Designing a minibinder against a Clostridium phage tail assembly chaperone

The target is the phage tail assembly chaperone protein, TAC, from an unclassified Clostridium.

Target sequence: MKRLVITEDQYRKPLLSLNLGGKEYIIKEVYGKYADEMFDIADKIQETKEGTKEQMQLINEMMNLVLCKANNVPEDVYNKLSFTVKMEIFEAIQDNAEESKEDLKKTETVIEK

Starting binder: QSERERAERREKRRQLKEARRRLREVEEGGGGEEEREEAFREYMRPFVLYLQFFASIFREELQ

A model of the two together, with the target as the first chain:
Amino acid sequence: MKRLVITEDQYRKPLLSLNLGGKEYIIKEVYGKYADEMFDIADKIQETKEGTKEQMQLINEMMNLVLCKANNVPEDVYNKLSFTVKMEIFEAIQDNAEESKEDLKKTETVIEK
Amino acid sequence: QSERERAERREKRRQLKEARRRLREVEEGGGGEEEREEAFREYMRPFVLYLQFFASIFREELQ
């Protein structure tokens, strides 16, 4: 009898290796209900006036969702990071997520030729 | 359409990285509180727009 093994890396692509205070965290793709929550927060951010505390709180909520709730960064570690550092981390995650998608599209195009 | 969308995303990313560089320069150059607040807003604006592109990537996969 053959066993089907699907590892987390096969269905949740790693996006960033993050070292915080000497401890390493592997940040992976957002999935399931967390992806739905991320969409809801993104919509709320879009509706919020630019530069307000409300918008900053929503942005922090999205970053907490991605790093803590959907991944393994402890909230007490996350809360010690400055807002600017949080944004830099999230920017790197976004960059890697976009590059991964482009690589797949390029591969598909070559195969069709 | 798809190429135009990708070009827009690359331009937004370029603007974001430029704004982050400027914020860092103001912080390292010892700029005043008002100057730092302005540079932060200039970074936050494109960051919010870039978040929309990030979310859209996952929406395409969930269709």
């Amino acid at each position: 009898m053959k066993r089907l093994v699907i590892t987390e890396d096969q269905y949740r692509k790693p996006l960033l290796s993050l070292n915080l205070g000497g401890k390493e965290y592997i940040i992976k793709e957002v999935y399931g209900k967390y992806a739905d929550e991320m969409f809801d927060i993104a919509d709320k951010i879009q509706e919020t006036k630019e530069g307000t505390k409300e918008q900053m709180q929503l942005i922090n909520e999205m970053m907490n969702l991605v790093l803590c709730k959907a991944n393994n960064v402890p909230e007490d570690v996350y809360n010690k990071l400055s807002f600017t550092v949080k944004m830099e981390i999230f920017e790197a995650i976004q960059d890697n997520a976009e590059e991964s998608k482009e690589d797949l599209k390029k591969t598909e195009t070559v195969i069709e030729k | 359409q798809s190429e135009r969308e990708r070009a827009e995303r690359r331009e937004k990313r370029r603007q974001l990285k430029e704004a982050r560089r400027r914020l860092r320069e103001v912080e390292e150059g010892g700029g005043g509180e008002e100057e730092r607040e302005e540079a932060f807003r200039e970074y936050m604006r494109p960051f919010v727009l870039y978040l929309q592109f990030f979310a859209s990537i996952f929406r395409e996969e969930l269709q």

All structures and outcomes here are computed, and none has been measured by experiment.

Do L23M and R59K, in the binder's first and second helices respectively, leave binding intact? Yes, predicted binding is essentially untouched. Both edits are conservative, and neither this candidate nor the starting design settles into a reliable position on the target. The starting design remains the baseline, the best design so far.

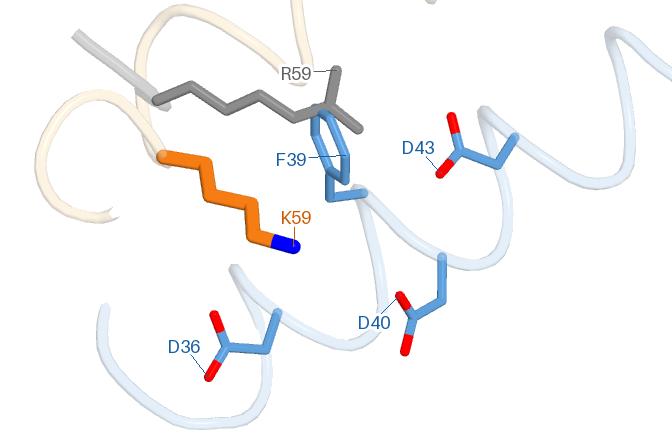
R59K near target D36, F39, D40 and D43, with the old side chain gray, the new one orange and target residues blue. Each close-up shows one of several predicted models, with close polar atoms joined by dashes; the discussion ignores those that don't recur across predictions.

Do K17Y in the first helix and R59M and E61D in the second make the binder stick better? No, predicted binding stays roughly where it was. Two positive charges go and an acidic side chain shortens, but the binder's placement is still uncertain, so the edits are dropped.

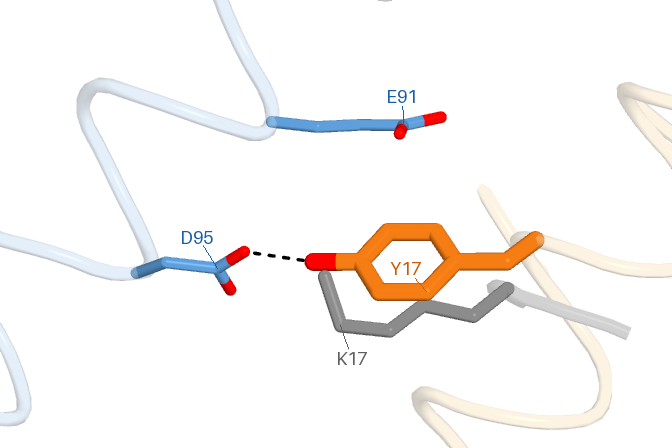
K17Y with target E91 and D95.

Are R13K and L16R, both in the first helix, harmful or helpful? Harmful, the prediction suggests. One edit keeps a positive charge and the other puts a charge in place of a hydrophobic side chain. Neither design docks convincingly, so contacts cannot explain the decline.

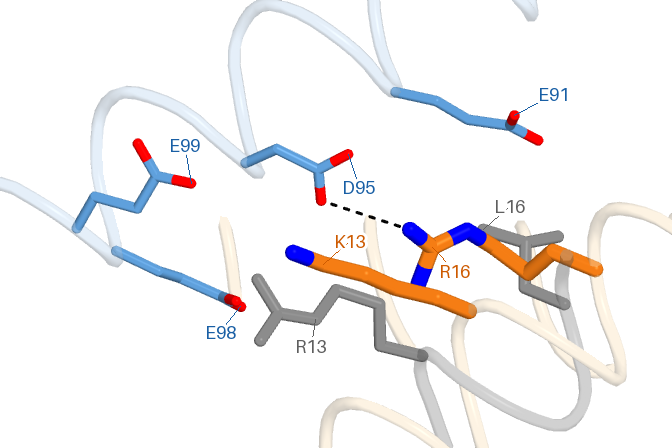
R13K and L16R with target E91, D95, E98 and E99.

Say we engineer M44R and A55I into the second helix: gain, loss or no real change? No real change is predicted. Contacts do emerge, with binder R44 against target I59 and binder I55 against target M38, F39 and A42. They bring no clear advantage, and the baseline stands.

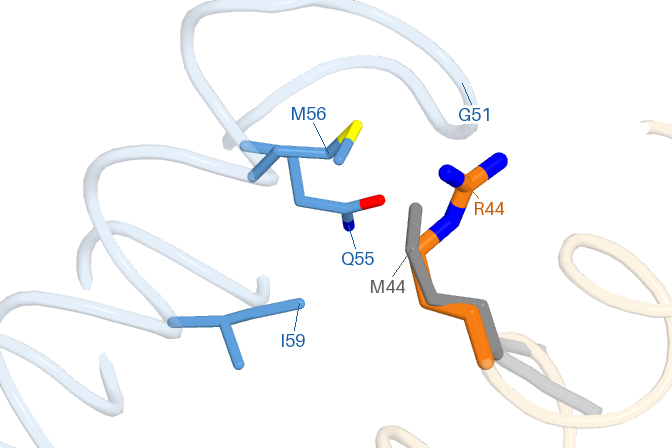
M44R with target G51, Q55, M56 and I59.

Is binding preserved, improved or reduced after F47W and E61F in the second helix? Preserved, according to the model. The added aromatic bulk gives the binder no well-defined place on the target, and neither edit is kept.

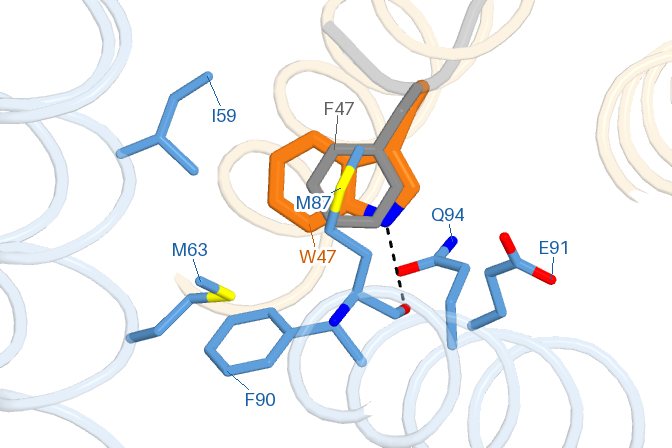
F47W with target I59, M63, M87, F90, E91 and Q94.

Will the target be bound less tightly after E28A in the first helix and I57V in the second? No, about equally tightly, in the prediction. Both side chains shrink, and neither new residue holds a consistent contact with the target. The baseline stays.

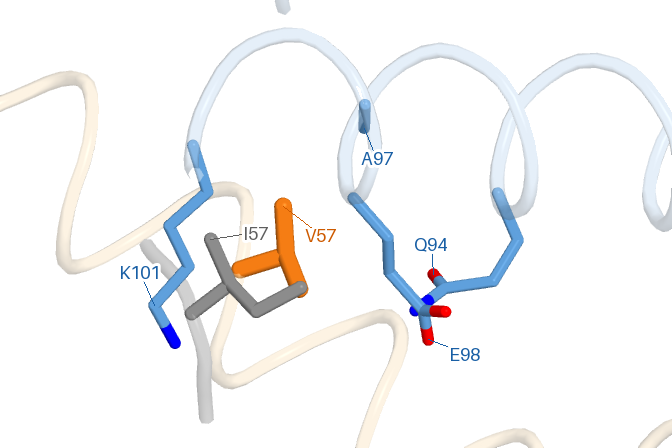
I57V with target Q94, A97, E98 and K101.

Do R13E and L16V in the first helix, with M44A in the second, leave binding intact? No, they impair predicted binding. The candidate reverses a charge and trims two hydrophobic side chains, but without a trustworthy arrangement of the complex, the cause stays open.

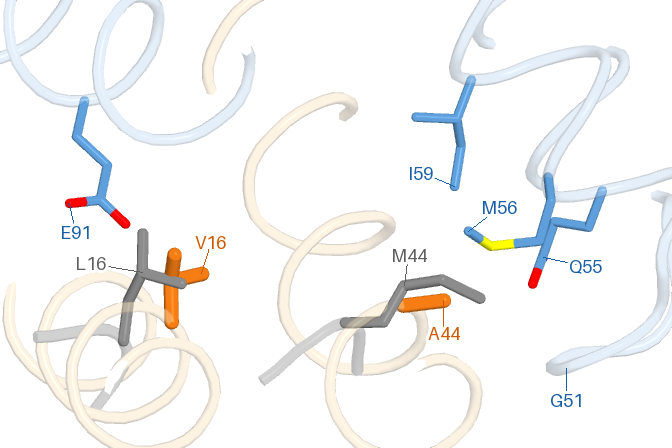
M44A and L16V with target G51, Q55, M56, I59 and E91.

Would L16H and K17H in the first helix and R45T in the second strengthen the binder's hold? No, they make modelled binding worse, again with no dependable contacts to say why. Every candidate so far that replaces binder L16 has declined, though always alongside other edits. The starting design is still the baseline.

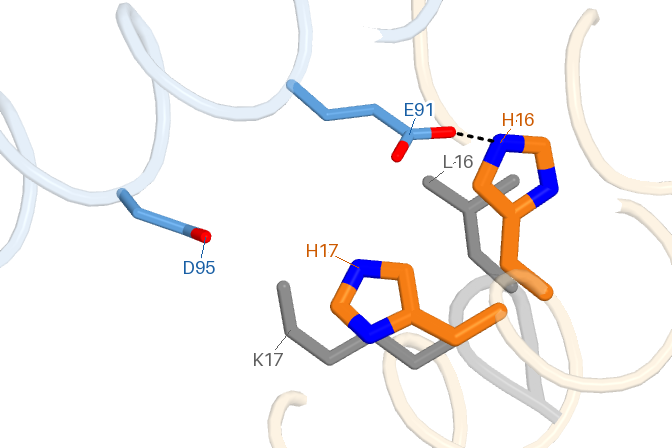
K17H and L16H with target E91 and D95.

Do L51M, Q52L and I57V, all in the second helix, hurt or help? They help greatly, by the prediction. The binder now takes up a definite position. Its M51 rests against target M62 and F90, its L52 against target A42, I45 and Q46, and its V57 only grazes target K101.

A flexible methionine and a leucine in place of polar glutamine plausibly suit this largely hydrophobic surface. I57V brought no gain when paired with E28A, which points toward the other two edits without isolating either. All three enter the new baseline.

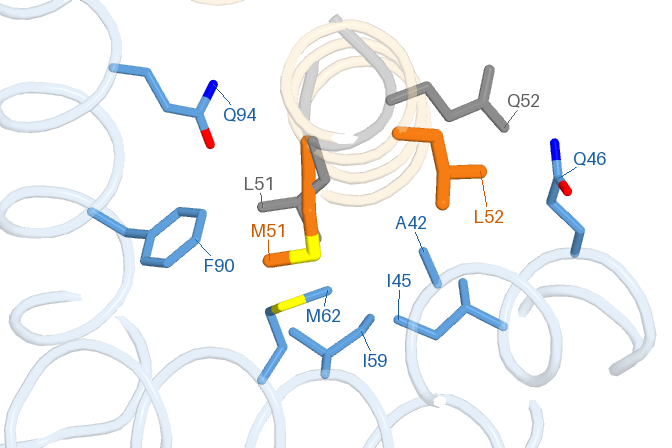
L51M and Q52L with target A42, I45, Q46, I59, M62, F90 and Q94.

Suppose we introduce R9E in the first helix and R59K in the second: gain, loss or no real change? A large predicted loss. Binder R9 forms salt bridges, pairings of opposite charges, with target E98 and E102, whereas E9 makes no lasting contact and may be repelled. Binder K59 still touches target F39 but lacks arginine's hydrogen bond to that residue's backbone and its salt bridge to target D43.

Either edit could be responsible, and both are dropped. R59K may have seemed harmless earlier because there was no settled interface to disturb.

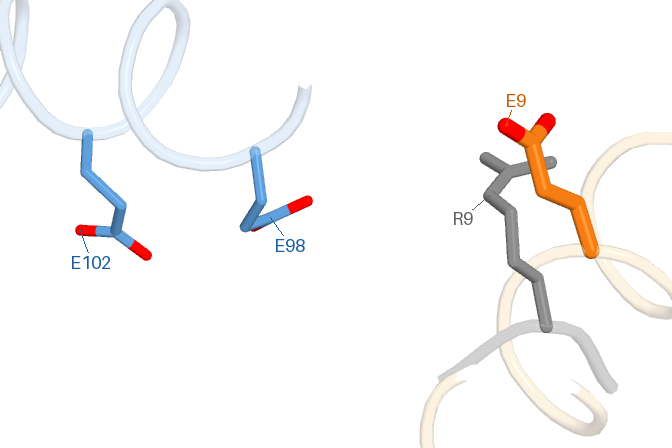
R9E with target E98 and E102.

Do R24K in the first helix and M51F in the second preserve, improve or reduce binding? They reduce it sharply in the model, and the binder loses its defined position. In the baseline, binder R24 pairs with target E88, and binder M51 fits against target M62 and F90. A rigid ring may not fit where methionine can bend, although the shorter reach of lysine could also matter. The baseline holds.

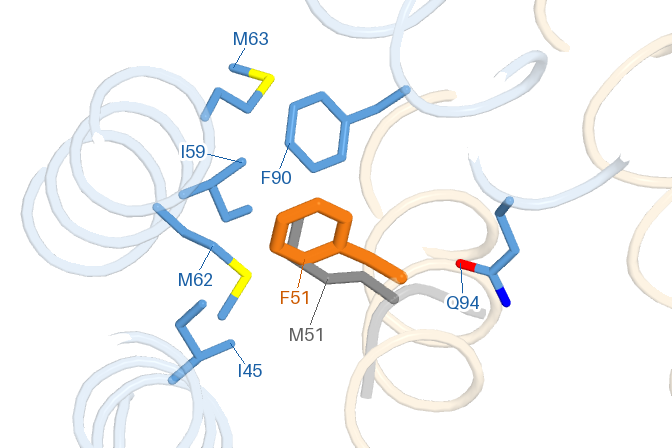
M51F with target I45, I59, M62, M63, F90 and Q94.

Is the target held less tightly after M44F and Y50R in the second helix? No, it is predicted to be held more tightly. Binder F44 keeps methionine's contacts with target M56, F83 and M87 and adds target I59. Binder R50 stays against target Q94 and trades tyrosine's hydrogen bonds with target Q94 and D95 for salt bridges with target D95 and E98.

The ring probably fills a hydrophobic patch more fully, while the positive charge complements an acidic one. Their shares of the gain cannot be separated, and both join the baseline.

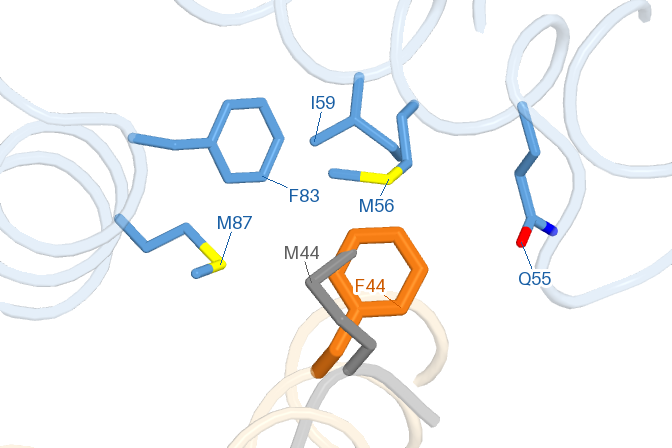
M44F with target Q55, M56, I59, F83 and M87.

Does binding survive R41M and L49K in the second helix? Yes, and the predicted binding improves. Binder R41 had no persistent partner, whereas M41 lies against G51 in a target loop. Binder position 49 stays clear of the target as either residue, and binder F44 loses touch with target M87.

Methionine may sit well against the backbone that glycine leaves exposed, and lysine may suit a solvent-facing site, but these small contact changes explain the gain only partly. Both edits are carried forward.

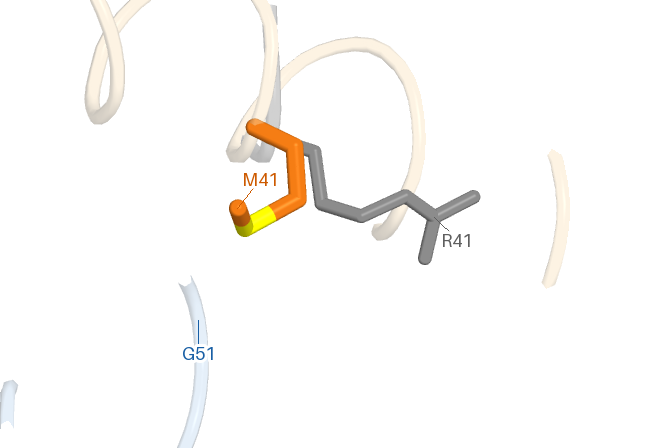
R41M with target G51.

Do R45Y and V48T in the second helix make the binder stick better? No, computed binding hardly moves. Binder Y45 gives up arginine's salt bridge to target E50 but lies along target E50 and G51, while binder K49 picks up a salt bridge to that same glutamate. Binder T48 meets target I59 as valine did. The losses and gains may cancel, and the baseline is unchanged.

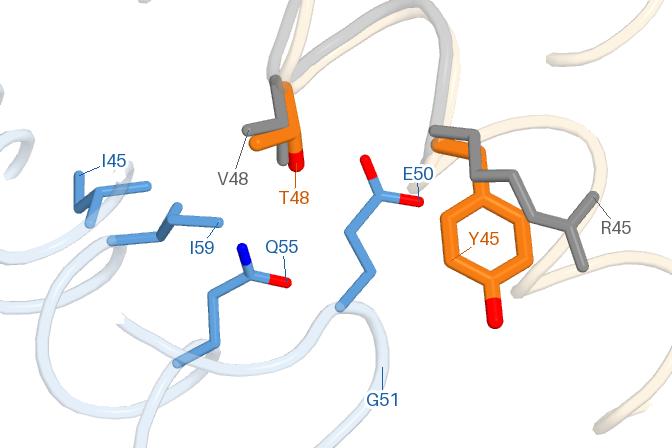
V48T and R45Y with target I45, E50, G51, Q55 and I59.

Are Y43N and R59E in the second helix harmful or helpful? Very harmful, the model indicates. Binder Y43 leans on target M87 and hydrogen bonds to target E91, while the shorter asparagine only brushes that methionine. Binder E59 remains beside target F39 but loses the backbone hydrogen bond and the salt bridge to target D43, which it probably repels. Both sites lose interactions, so the blame may be shared, and neither edit is kept.

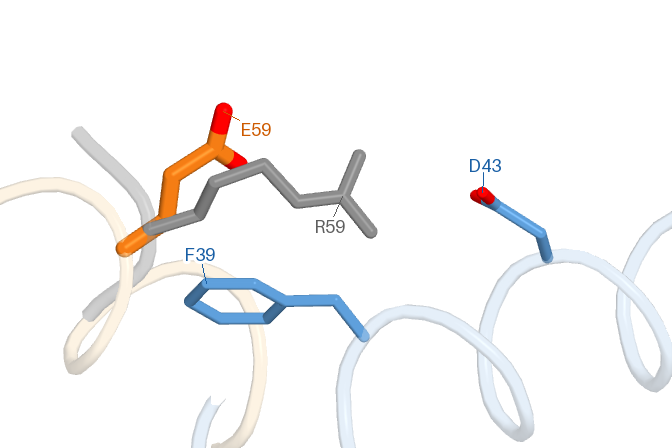
R59E with target F39 and D43.

Say we put K17L and E27L into the first helix: gain, loss or no real change? A predicted loss. Binder K17 forms salt bridges with target E91 and D95, and binder E27 only skims target T84. Neither leucine keeps a regular contact. Removing the positive charge from an acidic patch is the likelier cause, though it is not tested alone. The baseline stays.

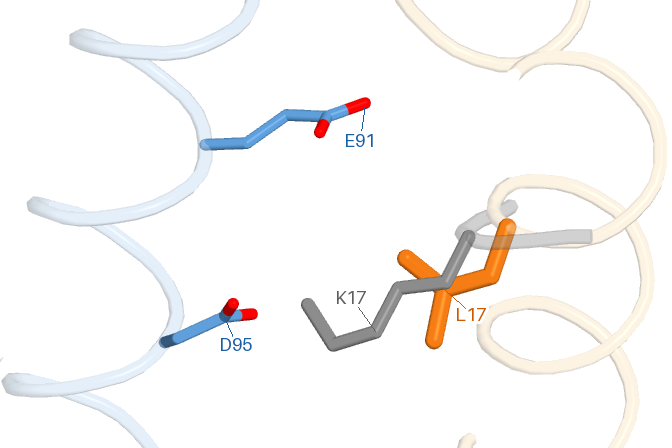
K17L with target E91 and D95.

Is binding preserved, improved or reduced following K17G and L23K in the first helix and E61T in the second? Greatly reduced, in the prediction, and the binder's placement becomes unreliable. The edits remove binder K17's salt bridges to target E91 and D95 and binder E61's to target K101, and put a charge where binder L23 lightly met target T84. Glycine may also loosen the helix. No single edit can be blamed, and all are discarded.

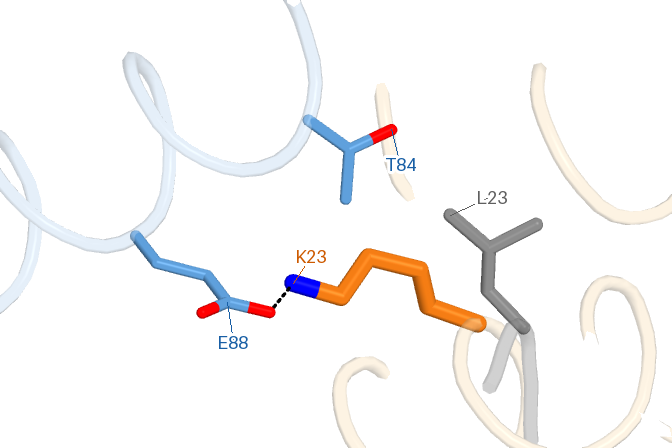
L23K with target T84 and E88.

Will the target be bound less tightly after E27P in the first helix and R59H in the second? Yes, far less tightly, as modelled. Binder H59 touches target F39 without arginine's backbone hydrogen bond or its salt bridge to target D43, and binder F58 and L62 lose their contact with that phenylalanine. Binder P27 loses glutamate's faint contact with target T84 and may distort its helix.

Lysine, glutamate and histidine at binder position 59 all miss the same polar interactions, suggesting that arginine matters once the binder is docked, although each came with another edit. The baseline keeps its arginine.

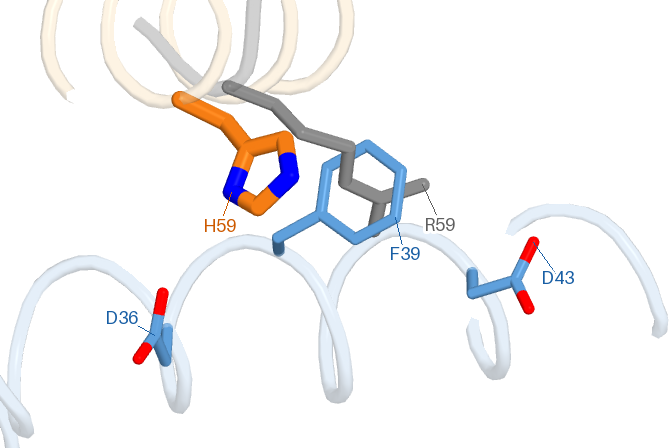
R59H with target D36, F39 and D43.

Do F40L and F47W in the second helix leave binding intact? No, they weaken predicted binding. Binder F40 nestles against target M56, F83 and M87, whereas L40 merely grazes target T84. Binder W47 keeps phenylalanine's contacts with target M87 and F90, adds target I59 and M63, and hydrogen bonds to the backbone of target M87. Binder M51, meanwhile, loses target I59.

The smaller leucine may leave a gap, or tryptophan may crowd its neighbor. Extra contacts at one position do not guarantee a better design, and both edits are dropped.

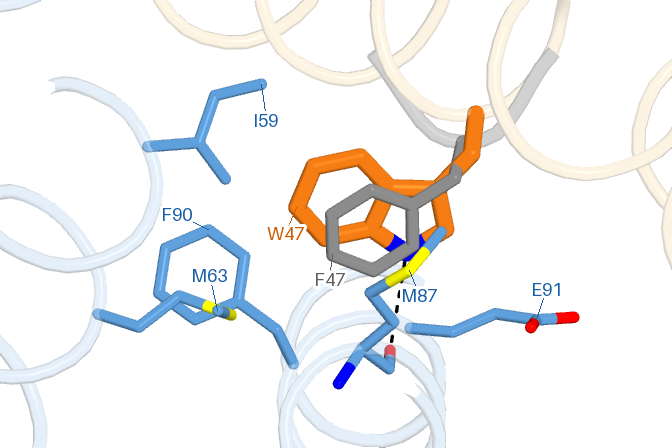
F47W with target I59, M63, M87, F90 and E91.

The best design overall therefore carries R41M, M44F, L49K, Y50R, L51M, Q52L and I57V. It is predicted to bind far better than the start, with a confidently modelled interface.

Final binder: QSERERAERREKRRQLKEARRRLREVEEGGGGEEEREEAFMEYFRPFVKRMLFFASVFREELQ

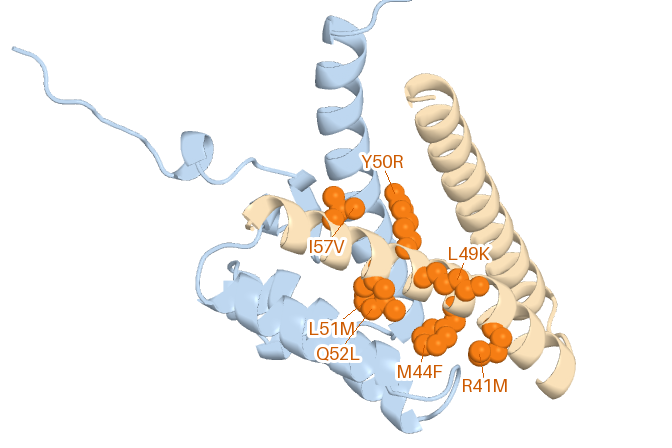
The whole final complex, with the target pale blue, the binder pale orange and side chains that differ from the start as orange spheres.

For this target, the predictions favor a hydrophobic face on the binder's second helix. Aromatic F40, F44 and F47 together cover target M56, I59, F83, M87 and F90. Flexible M51 reaches target I59, M62 and F90, and aliphatic L52 meets target A42, I45 and Q46. At the ends of this face, binder M41 touches target G51, and binder F58 and L62 lie against target F39.

Around that core, they favor mostly positive charges facing the target's acidic residues. Binder R13, K17, R20 and R50 engage the stretch formed by target E88, E91, D95 and E98, with binder Y43 adding a hydrogen bond to target E91. Binder R59 holds both target D43 and the backbone of target F39, and binder E61 supplies a negative partner for target K101. Binder positions 45 and 48 appear more forgiving.

With the caution that every candidate combined edits, the predictions argue against removing or reversing the binder's charges at 9, 17 and 59, or even substituting lysine at 59. They also disfavor shrinking its aromatics at 40 and 43, placing a rigid ring at 51, and putting glycine or proline into its first helix.